# Designing a minibinder against an Acetobacteraceae metal-binding protein

An arginine projects from a strand of the target, with aromatic side chains, leucines and further basic residues around it. This site belongs to a metal-binding protein from Acetobacteraceae, possibly a single domain of it, and the binder is a helical protein of 74 residues. All structures and binding effects described here come from computational prediction, not from experiments.

Target sequence: MPSTPSRILPLLSICSTCRISPTPVTLTPTEGEKLYTALQDHLKTLKPSCHLQAVKCLGVCNTGCSASISMRGKWSYLLGRLKVSLAEDLLTYADLYAHSKTGLVLPSKRPASLKDMVLGRIPPYPPEEKTPDYFTS

Starting binder: GERRAFIEILRMLLRMFREMLRRLEEEGEEGNEEKRKKLRDIIEEAEELIIMFEEGEESEEEIEAFMRMLAALA

This is the structural model for those sequences.
């Protein structure tokens, strides 16, 4: 195999602090932590479709578990209304996202369980021009 | 061109769908939830399709899929 740099994969960021209960219970994992663990377990046994990280808050805990997906040069999405049982579908979506040149995955192409997850879209960073600097001088 | 004209048509449809959804949400009837979900789905589809067209990424397959969604609403 050529010694290629690791394939660039999207980054899936999982909010680890979202709880359904209004009372914090420090002895039990949050729903977000459970989702992160489920995703982590799936990624150990499946072909990787994304890099995974936990983040403290995405500001949308009222909508259930939340996440974001991003990749250099693609649209990014703020995701909500997630739950632990959707972990495998979310990785299926991440694979579709990775294969999309722009990051757009039309709702009709997403797993049906995830049609209603998108809370917002963020334009690509860097901007869509992916020309290396030496081409612009 | 032809692409710009189609984008303008999509924007007009999107405005119409958003207006229809707003009216259904004002009604608040429990029997309308399925209709509201369908409108939310086609609104998001149209939004992303417009972005694809603006970035030159449209394909015949995505256009045909959207037209089928329109037909199913009628």
């Amino acid at each position: 195999m050529p010694s290629t740099p690791s394939r660039i994969l999207p980054l899936l960021s999982i909010c680890s602090t979202c709880r359904i209960s209004p009372t914090p219970v420090t002895l039990t994992p949050t729903e977000g932590e459970k989702l992160y663990t489920a995703l982590q377990d799936h990624l150990k046994t499946l072909k990787p479709s994304c890099h995974l990280q936990a983040v403290k808050c995405l500001g949308v805990c009222n909508t259930g578990c939340s996440a974001s997906i991003s990749m250099r040069g693609k649209w990014s999405y703020l995701l909500g209304r997630l739950k632990v049982s959707l972990a495998e579908d979310l990785l299926t979506y991440a694979d579709l996202y990775a294969h999309s040149k722009t990051g757009l995955v039309l709702p009709s192409k997403r797993p049906a369980s995830l049609k209603d997850m998108v809370l917002g879209r963020i334009p690509p960073y860097p901007p869509e021009e992916k020309t290396p600097d030496y081409f612009t001088s | 061109g032809e692409r710009r004209a189609f984008i303008e048509i999509l924007r007009m449809l999107l405005r119409m769908f958003r207006e229809m959804l707003r009216r259904l949400e004002e009604e608040g009837e429990e029997g309308n939830e399925e209709k509201r979900k369908k409108l939310r789905d086609i609104i998001e589809e149209a939004e992303e399709l417009i972005i694809m067209f603006e970035e030159g990424e449209e394909s015949e397959e995505e256009i045909e899929a959207f037209m089928r969604m329109l037909a199913a609403l009628a």

The binder's second helix makes most of the initial contacts. Its Glu44, Glu47 and Glu48 form salt bridges with the target's Arg110 or Arg121, while its Ile51 and Met52 lie against the target's Leu104. Every mutation is in the binder, and each variant is compared with the parent sequence, the best design up to that point.

## 1. Positions 41 and 48

With histidine in place of Asp41 and leucine in place of Glu48, predicted affinity is about the same. Glu48 hydrogen-bonds to the target's Tyr77 and pairs with Arg110 and Arg121. Leucine gives up those bonds but packs against Leu104, Leu106 and Arg121, while the histidine rests on the target's Lys115. The new packing may offset the lost polar contacts. The parent sequence stays.

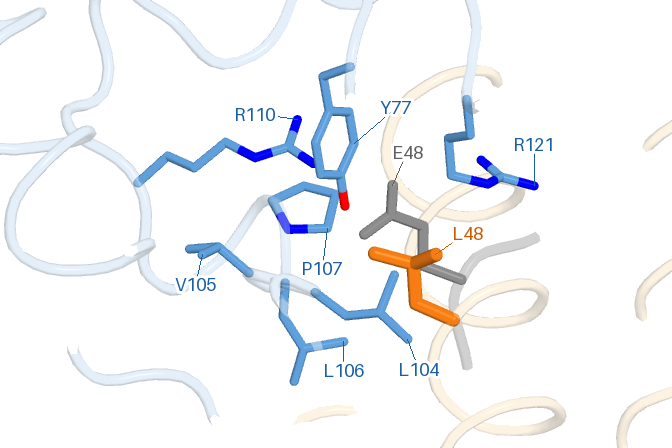
Leucine in place of Glu48 near the target's Tyr77, Arg110 and Arg121, with the old side chain gray, the new one orange and target residues blue. In every panel, a dashed line is a polar contact in that particular model; the description keeps to bonds found in a majority of the models.

## 2. Positions 48 and 57

Aspartate in place of Glu48, together with serine in place of Glu57, lowers predicted affinity. The variant has no reliable binding pose, so its contacts cannot be read. Both side chains are shorter, and may fall short of the target's Tyr77 and of Lys101 and Thr102, respectively. Neither mutation is kept.

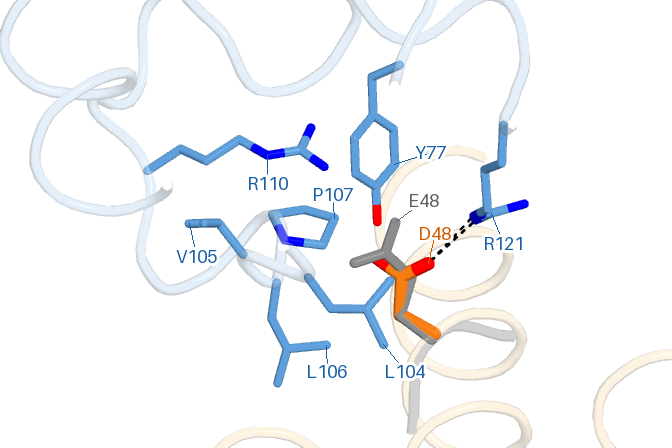
Aspartate in place of Glu48, with the target's Tyr77, Arg110 and Arg121.

## 3. Positions 48 and 55

Leucine in place of both Glu48 and Glu55 leaves predicted affinity essentially level. Leu48 again trades polar bonds for packing. Leu55 removes a negative charge near the target's Glu128 but only grazes Thr102 and Tyr134. Elsewhere, binder Arg40 gains a salt bridge to the target's Asp116, and binder Glu57 leaves Lys101 and Thr102. Gains and losses appear to cancel, and the parent sequence stands.

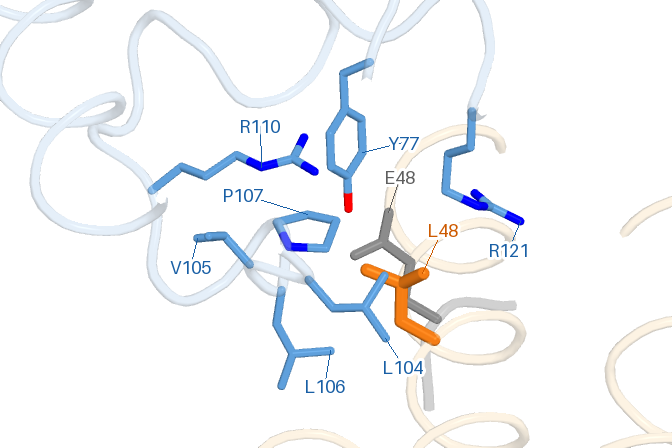
Leucine in place of Glu48, beside the target's Leu104, Leu106 and Arg121.

## 4. Position 52

Predicted affinity hardly moves with valine in place of Met52. Methionine spans the target's Leu104 and Leu106, whereas the shorter valine reaches only Leu104, which suggests that the extra reach adds little. Methionine is retained.

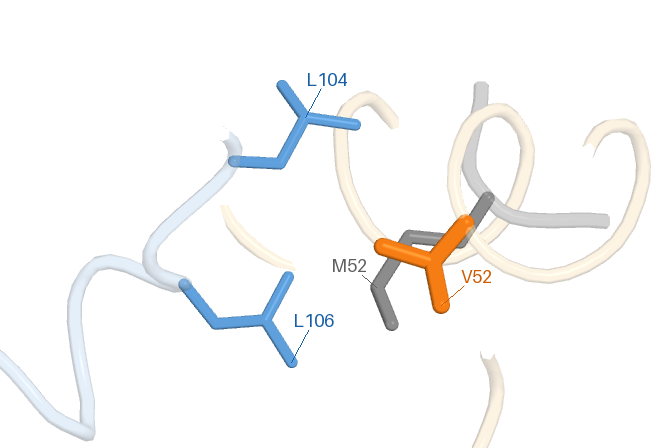
Valine in place of Met52, with the target's Leu104 and Leu106.

## 5. Positions 54 and 62

With phenylalanine in place of Glu54 and aspartate in place of Glu62, predicted affinity rises. Glu54 has no consistent partner, but the phenylalanine ring lies against Pro132 and Tyr134 in the target's C-terminal loop. Asp62, in the third helix, preserves the contact with the target's Leu106 and adds a salt bridge to Lys109. Arg11 in the binder's first helix now also touches the target's Phe135 and hydrogen-bonds to the backbone of Asp133 and Tyr134. Either mutation could be responsible, and both enter the parent sequence.

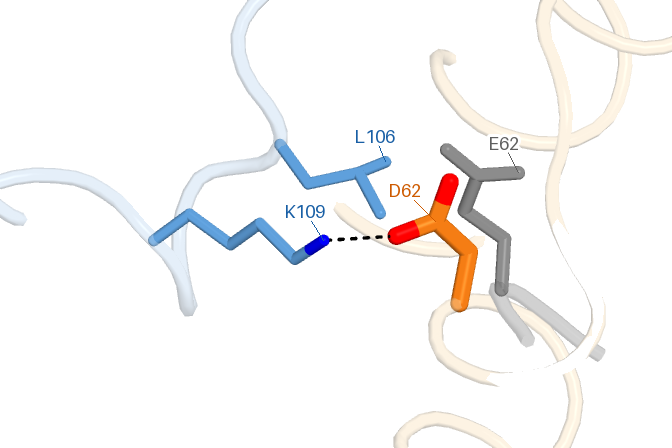
Aspartate in place of Glu62, near the target's Leu106 and Lys109.

## 6. Positions 45 and 50

Predicted affinity falls sharply for phenylalanine in place of Glu45 and arginine in place of Ile50, and no dependable pose emerges. In the parent sequence, Glu45 hydrogen-bonds to the side chain and backbone of the target's Ser108, which phenylalanine cannot do. Ile50 rests on the target's Tyr134 and Phe135, where a charge may be unwelcome. The pair is discarded.

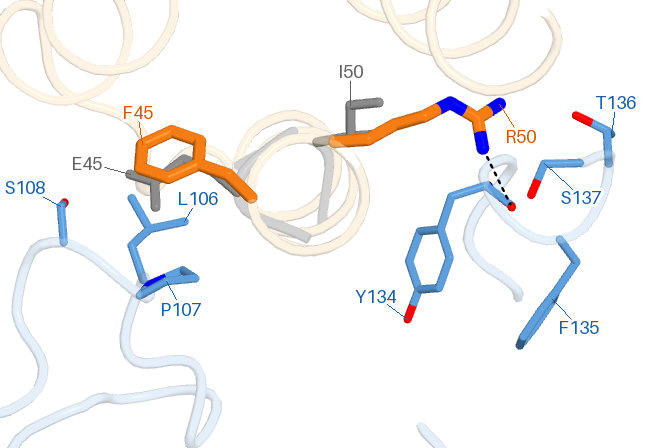
Phenylalanine in place of Glu45 and arginine in place of Ile50, with the target's Ser108, Tyr134 and Phe135.

## 7. Positions 11 and 48

The variant with lysine in place of Arg11 and aspartate in place of Glu48 shows a fall in predicted affinity. Arginine hydrogen-bonds to the target backbone at Asp133, Tyr134 and Thr136, and lysine keeps only the Thr136 bond. Asp48 still pairs with the target's Arg110 and Arg121 but loses Tyr77. Preserving charge thus seems insufficient at one or both positions, and the parent sequence is unchanged.

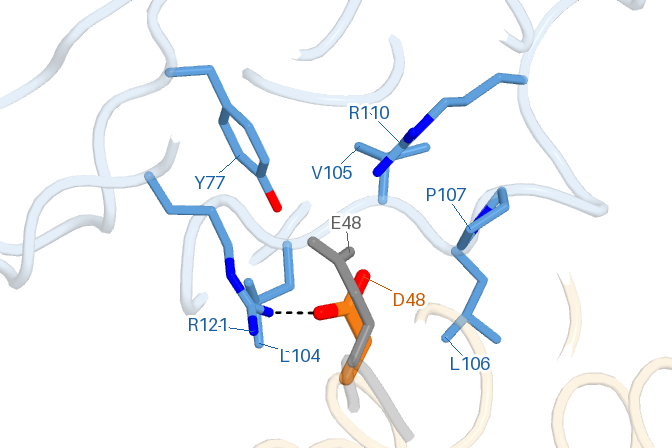
Aspartate in place of Glu48, alongside the target's Tyr77, Leu104, Arg110 and Arg121.

## 8. Positions 8 and 51

Leucine in place of Glu8 and valine in place of Ile51 bring a large fall in predicted affinity, with no trustworthy pose. Glu8 only brushes the target's Ser137, whereas Ile51 sits among Trp75, Leu104, Arg121, Tyr134 and Phe135. An underfilled hydrophobic patch is a plausible cause, although the valine is not tested alone. Both mutations are dropped.

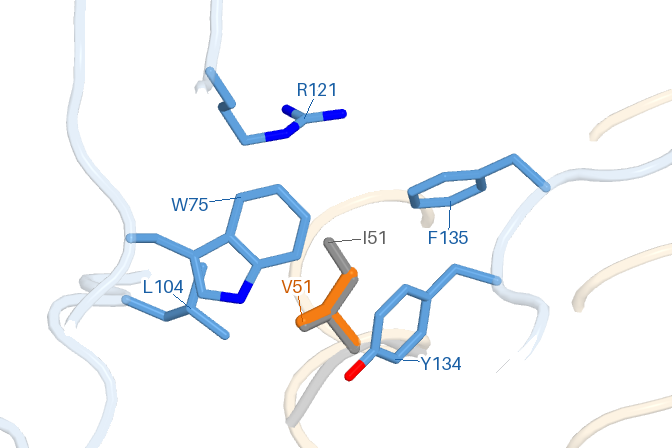
Valine in place of Ile51, among the target's Trp75, Leu104, Tyr134 and Phe135.

## 9. Positions 46 and 61

Threonine in place of Ala46 and serine in place of Glu61 raise predicted affinity. Position 46 has no regular target contact before or after. Glu61 scarcely meets the target's Lys109, while serine hydrogen-bonds to it, and binder Glu57 loses a hydrogen bond to Thr102. The serine offers the more visible explanation, but an indirect effect of threonine is possible. Both are carried forward.

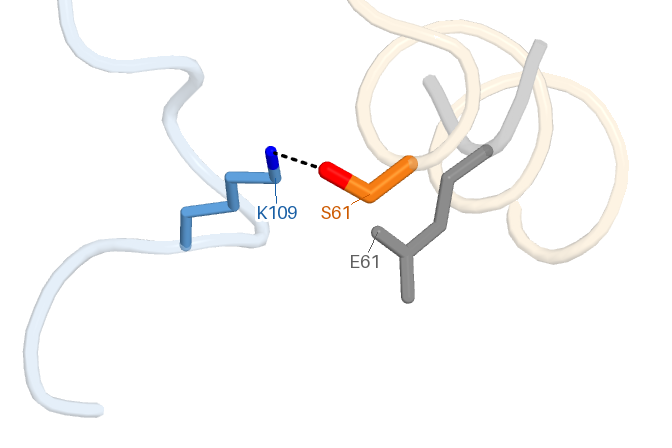
Serine in place of Glu61, next to the target's Lys109.

## 10. Position 50

Threonine in place of Ile50 makes no clear difference to predicted affinity. The smaller, more polar side chain loses the target's Tyr134 but stays against Phe135, so full coverage of these rings appears dispensable here. The parent sequence keeps isoleucine.

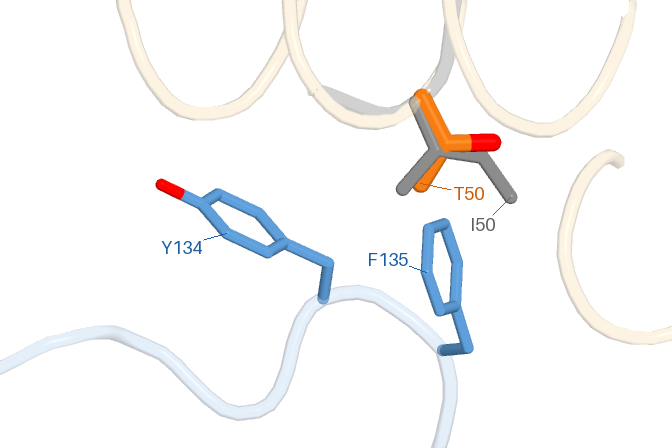
Threonine in place of Ile50, with the target's Tyr134 and Phe135.

## 11. Position 41

Predicted affinity rises with threonine in place of Asp41. Aspartate grazes the target's Pro107, and threonine is similarly light on Pro107, Lys115 and Asp116. However, binder Arg40 gains a salt bridge to Asp116, despite also nearing the target's like-charged Arg81. Removing a negative charge near Asp116 may ease that pairing. Threonine joins the parent sequence.

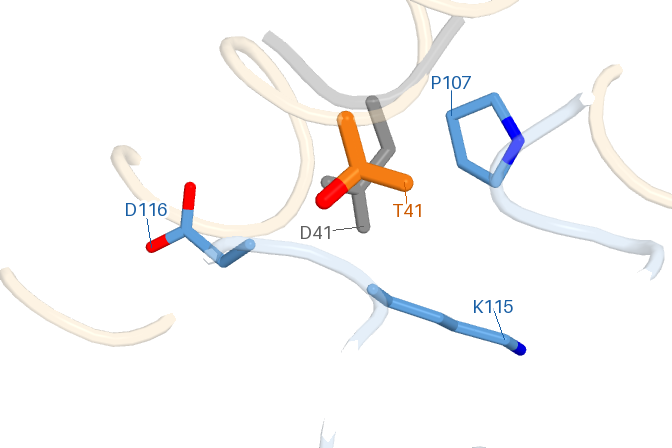
Threonine in place of Asp41, near the target's Pro107, Lys115 and Asp116.

## 12. Position 61

With tyrosine in place of Ser61, predicted affinity falls. The ring packs on the target's Leu106, but the hydrogen bond to Lys109 disappears and binder Asp62 loses its own contact with Leu106. A bulky side chain seems to displace useful interactions here, so serine stays.

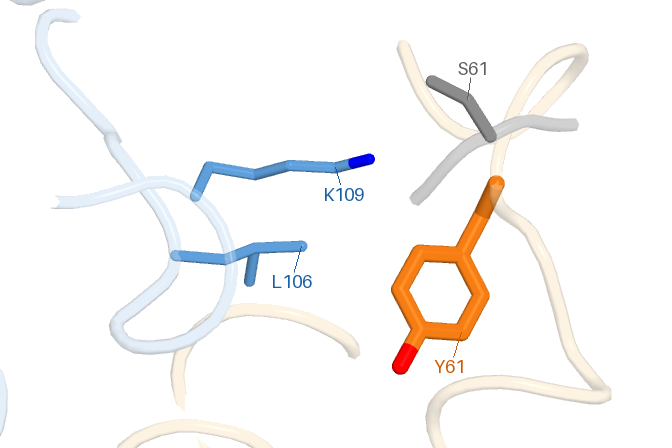
Tyrosine in place of Ser61, with the target's Leu106 and Lys109.

## 13. Positions 45 and 49

Threonine in place of Glu45, combined with glutamate in place of Leu49, sends predicted affinity steeply down. Thr45 touches only the target's Pro107, losing Leu106 and the hydrogen bonds to Ser108. Binder Ser61 also releases Lys109, and binder Met69 leaves Ser108. Position 49 makes marginal contact with Leu106 either way, though a charge there could disturb the binder's own packing. Neither mutation is adopted.

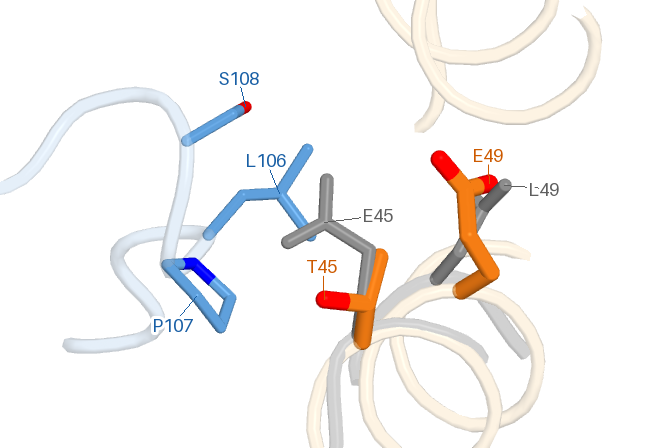
Threonine in place of Glu45 and glutamate in place of Leu49, by the target's Leu106, Pro107 and Ser108.

## 14. Positions 47 and 54

For phenylalanine in place of Glu47 and tryptophan in place of Phe54, predicted affinity falls a long way. Phe47 still lies against the target's Arg121 and Phe135 but cannot form the salt bridge, and a new one from binder Glu44 to Arg121 does not appear to compensate. Trp54 keeps the target's Pro132 and Tyr134, while binder Arg11 loses part of its hold on that loop. Lost charge, added bulk or both may be at fault, and the variant is set aside.

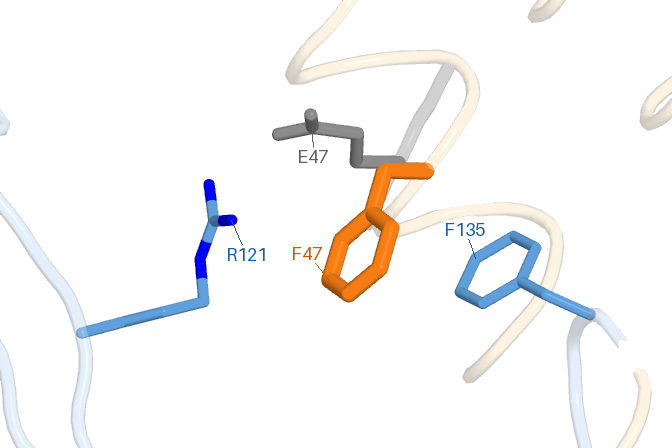
Phenylalanine in place of Glu47, against the target's Arg121 and Phe135.

## 15. Positions 8 and 11

Arginine in place of Glu8 and lysine in place of Arg11 reduce predicted affinity. Neither new side chain holds a steady contact with the target, so Arg11's hydrogen bonds and packing along the C-terminal loop are gone. As in variant 7, lysine seems a poor substitute for arginine's broad hydrogen-bonding group, though it again comes with another mutation. The parent sequence is retained.

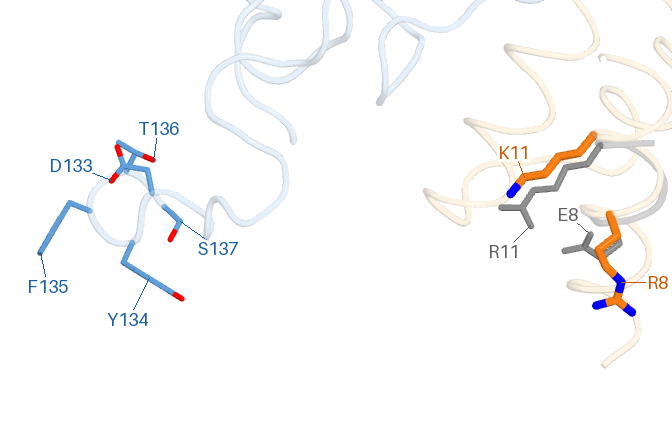
Lysine in place of Arg11 and arginine in place of Glu8, with the target's Asp133 through Ser137.

## 16. Position 47

Arginine in place of Glu47 causes a large fall in predicted affinity. It keeps contact with the target's Phe135 but loses Arg121, whose charge it now shares. Binder Glu48 also loses its salt bridge to Arg110 and its packing on Tyr77, and binder Ile51 leaves Trp75. Charge reversal appears to unsettle the center of the interface, so glutamate remains.

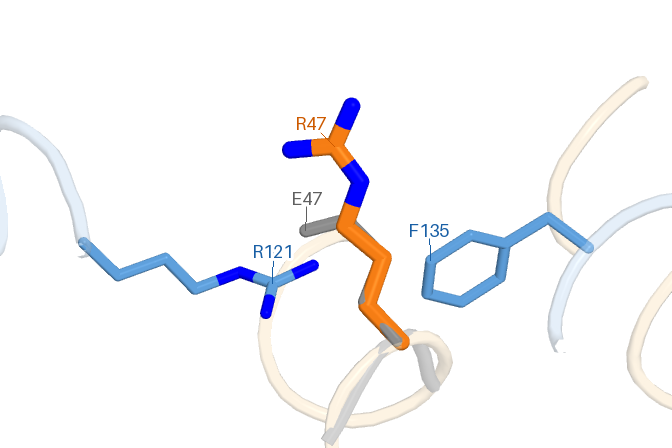
Arginine in place of Glu47, with the target's Arg121 and Phe135.

## The best design and what the target favors

The best design is variant 11, which carries Thr41, Thr46, Phe54, Ser61 and Asp62. Its predicted affinity is far above that of the starting binder, and its interface is modelled with confidence.

Final binder: GERRAFIEILRMLLRMFREMLRRLEEEGEEGNEEKRKKLRTIIEETEELIIMFFEGEESESDIEAFMRMLAALA

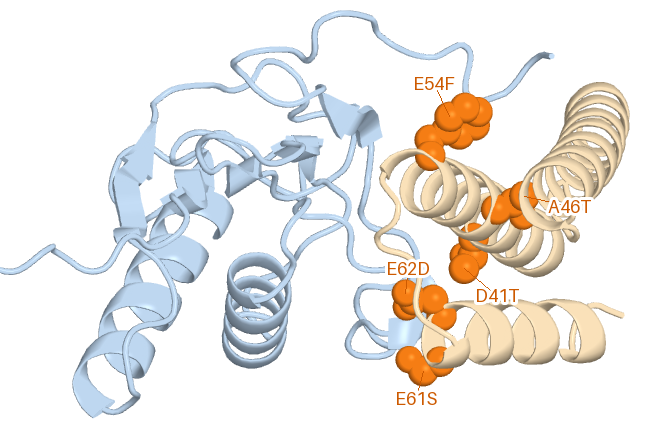
The final complex, with the target pale blue, the binder pale orange and side chains that differ from the start as orange spheres.

The predictions favor an acidic second helix facing the target's Arg110 and Arg121. Glu47 has the most direct support, with Glu44 and Glu48 completing the salt bridges, and Glu45 hydrogen-bonding to the target's Ser108. Position 48 accepts leucine in the pairs tested, whereas both aspartate variants fare worse.

Beside these charges, the models favor Ile51 in the patch around the target's Trp75 and Leu104. The binder's Phe54 covers the C-terminal loop and its Arg11 binds that loop's backbone. Positions 50 and 52 tolerate smaller side chains. At the edges, short polar residues suit the site: Ser61 and Asp62 toward the target's Lys109, and neutral Thr41 near its Asp116.

Single mutations argue against a positive charge at binder position 47 and a bulky ring at 61. Paired mutations give less certain grounds to avoid replacing Glu45 or Arg11, shortening Ile51 or enlarging Phe54.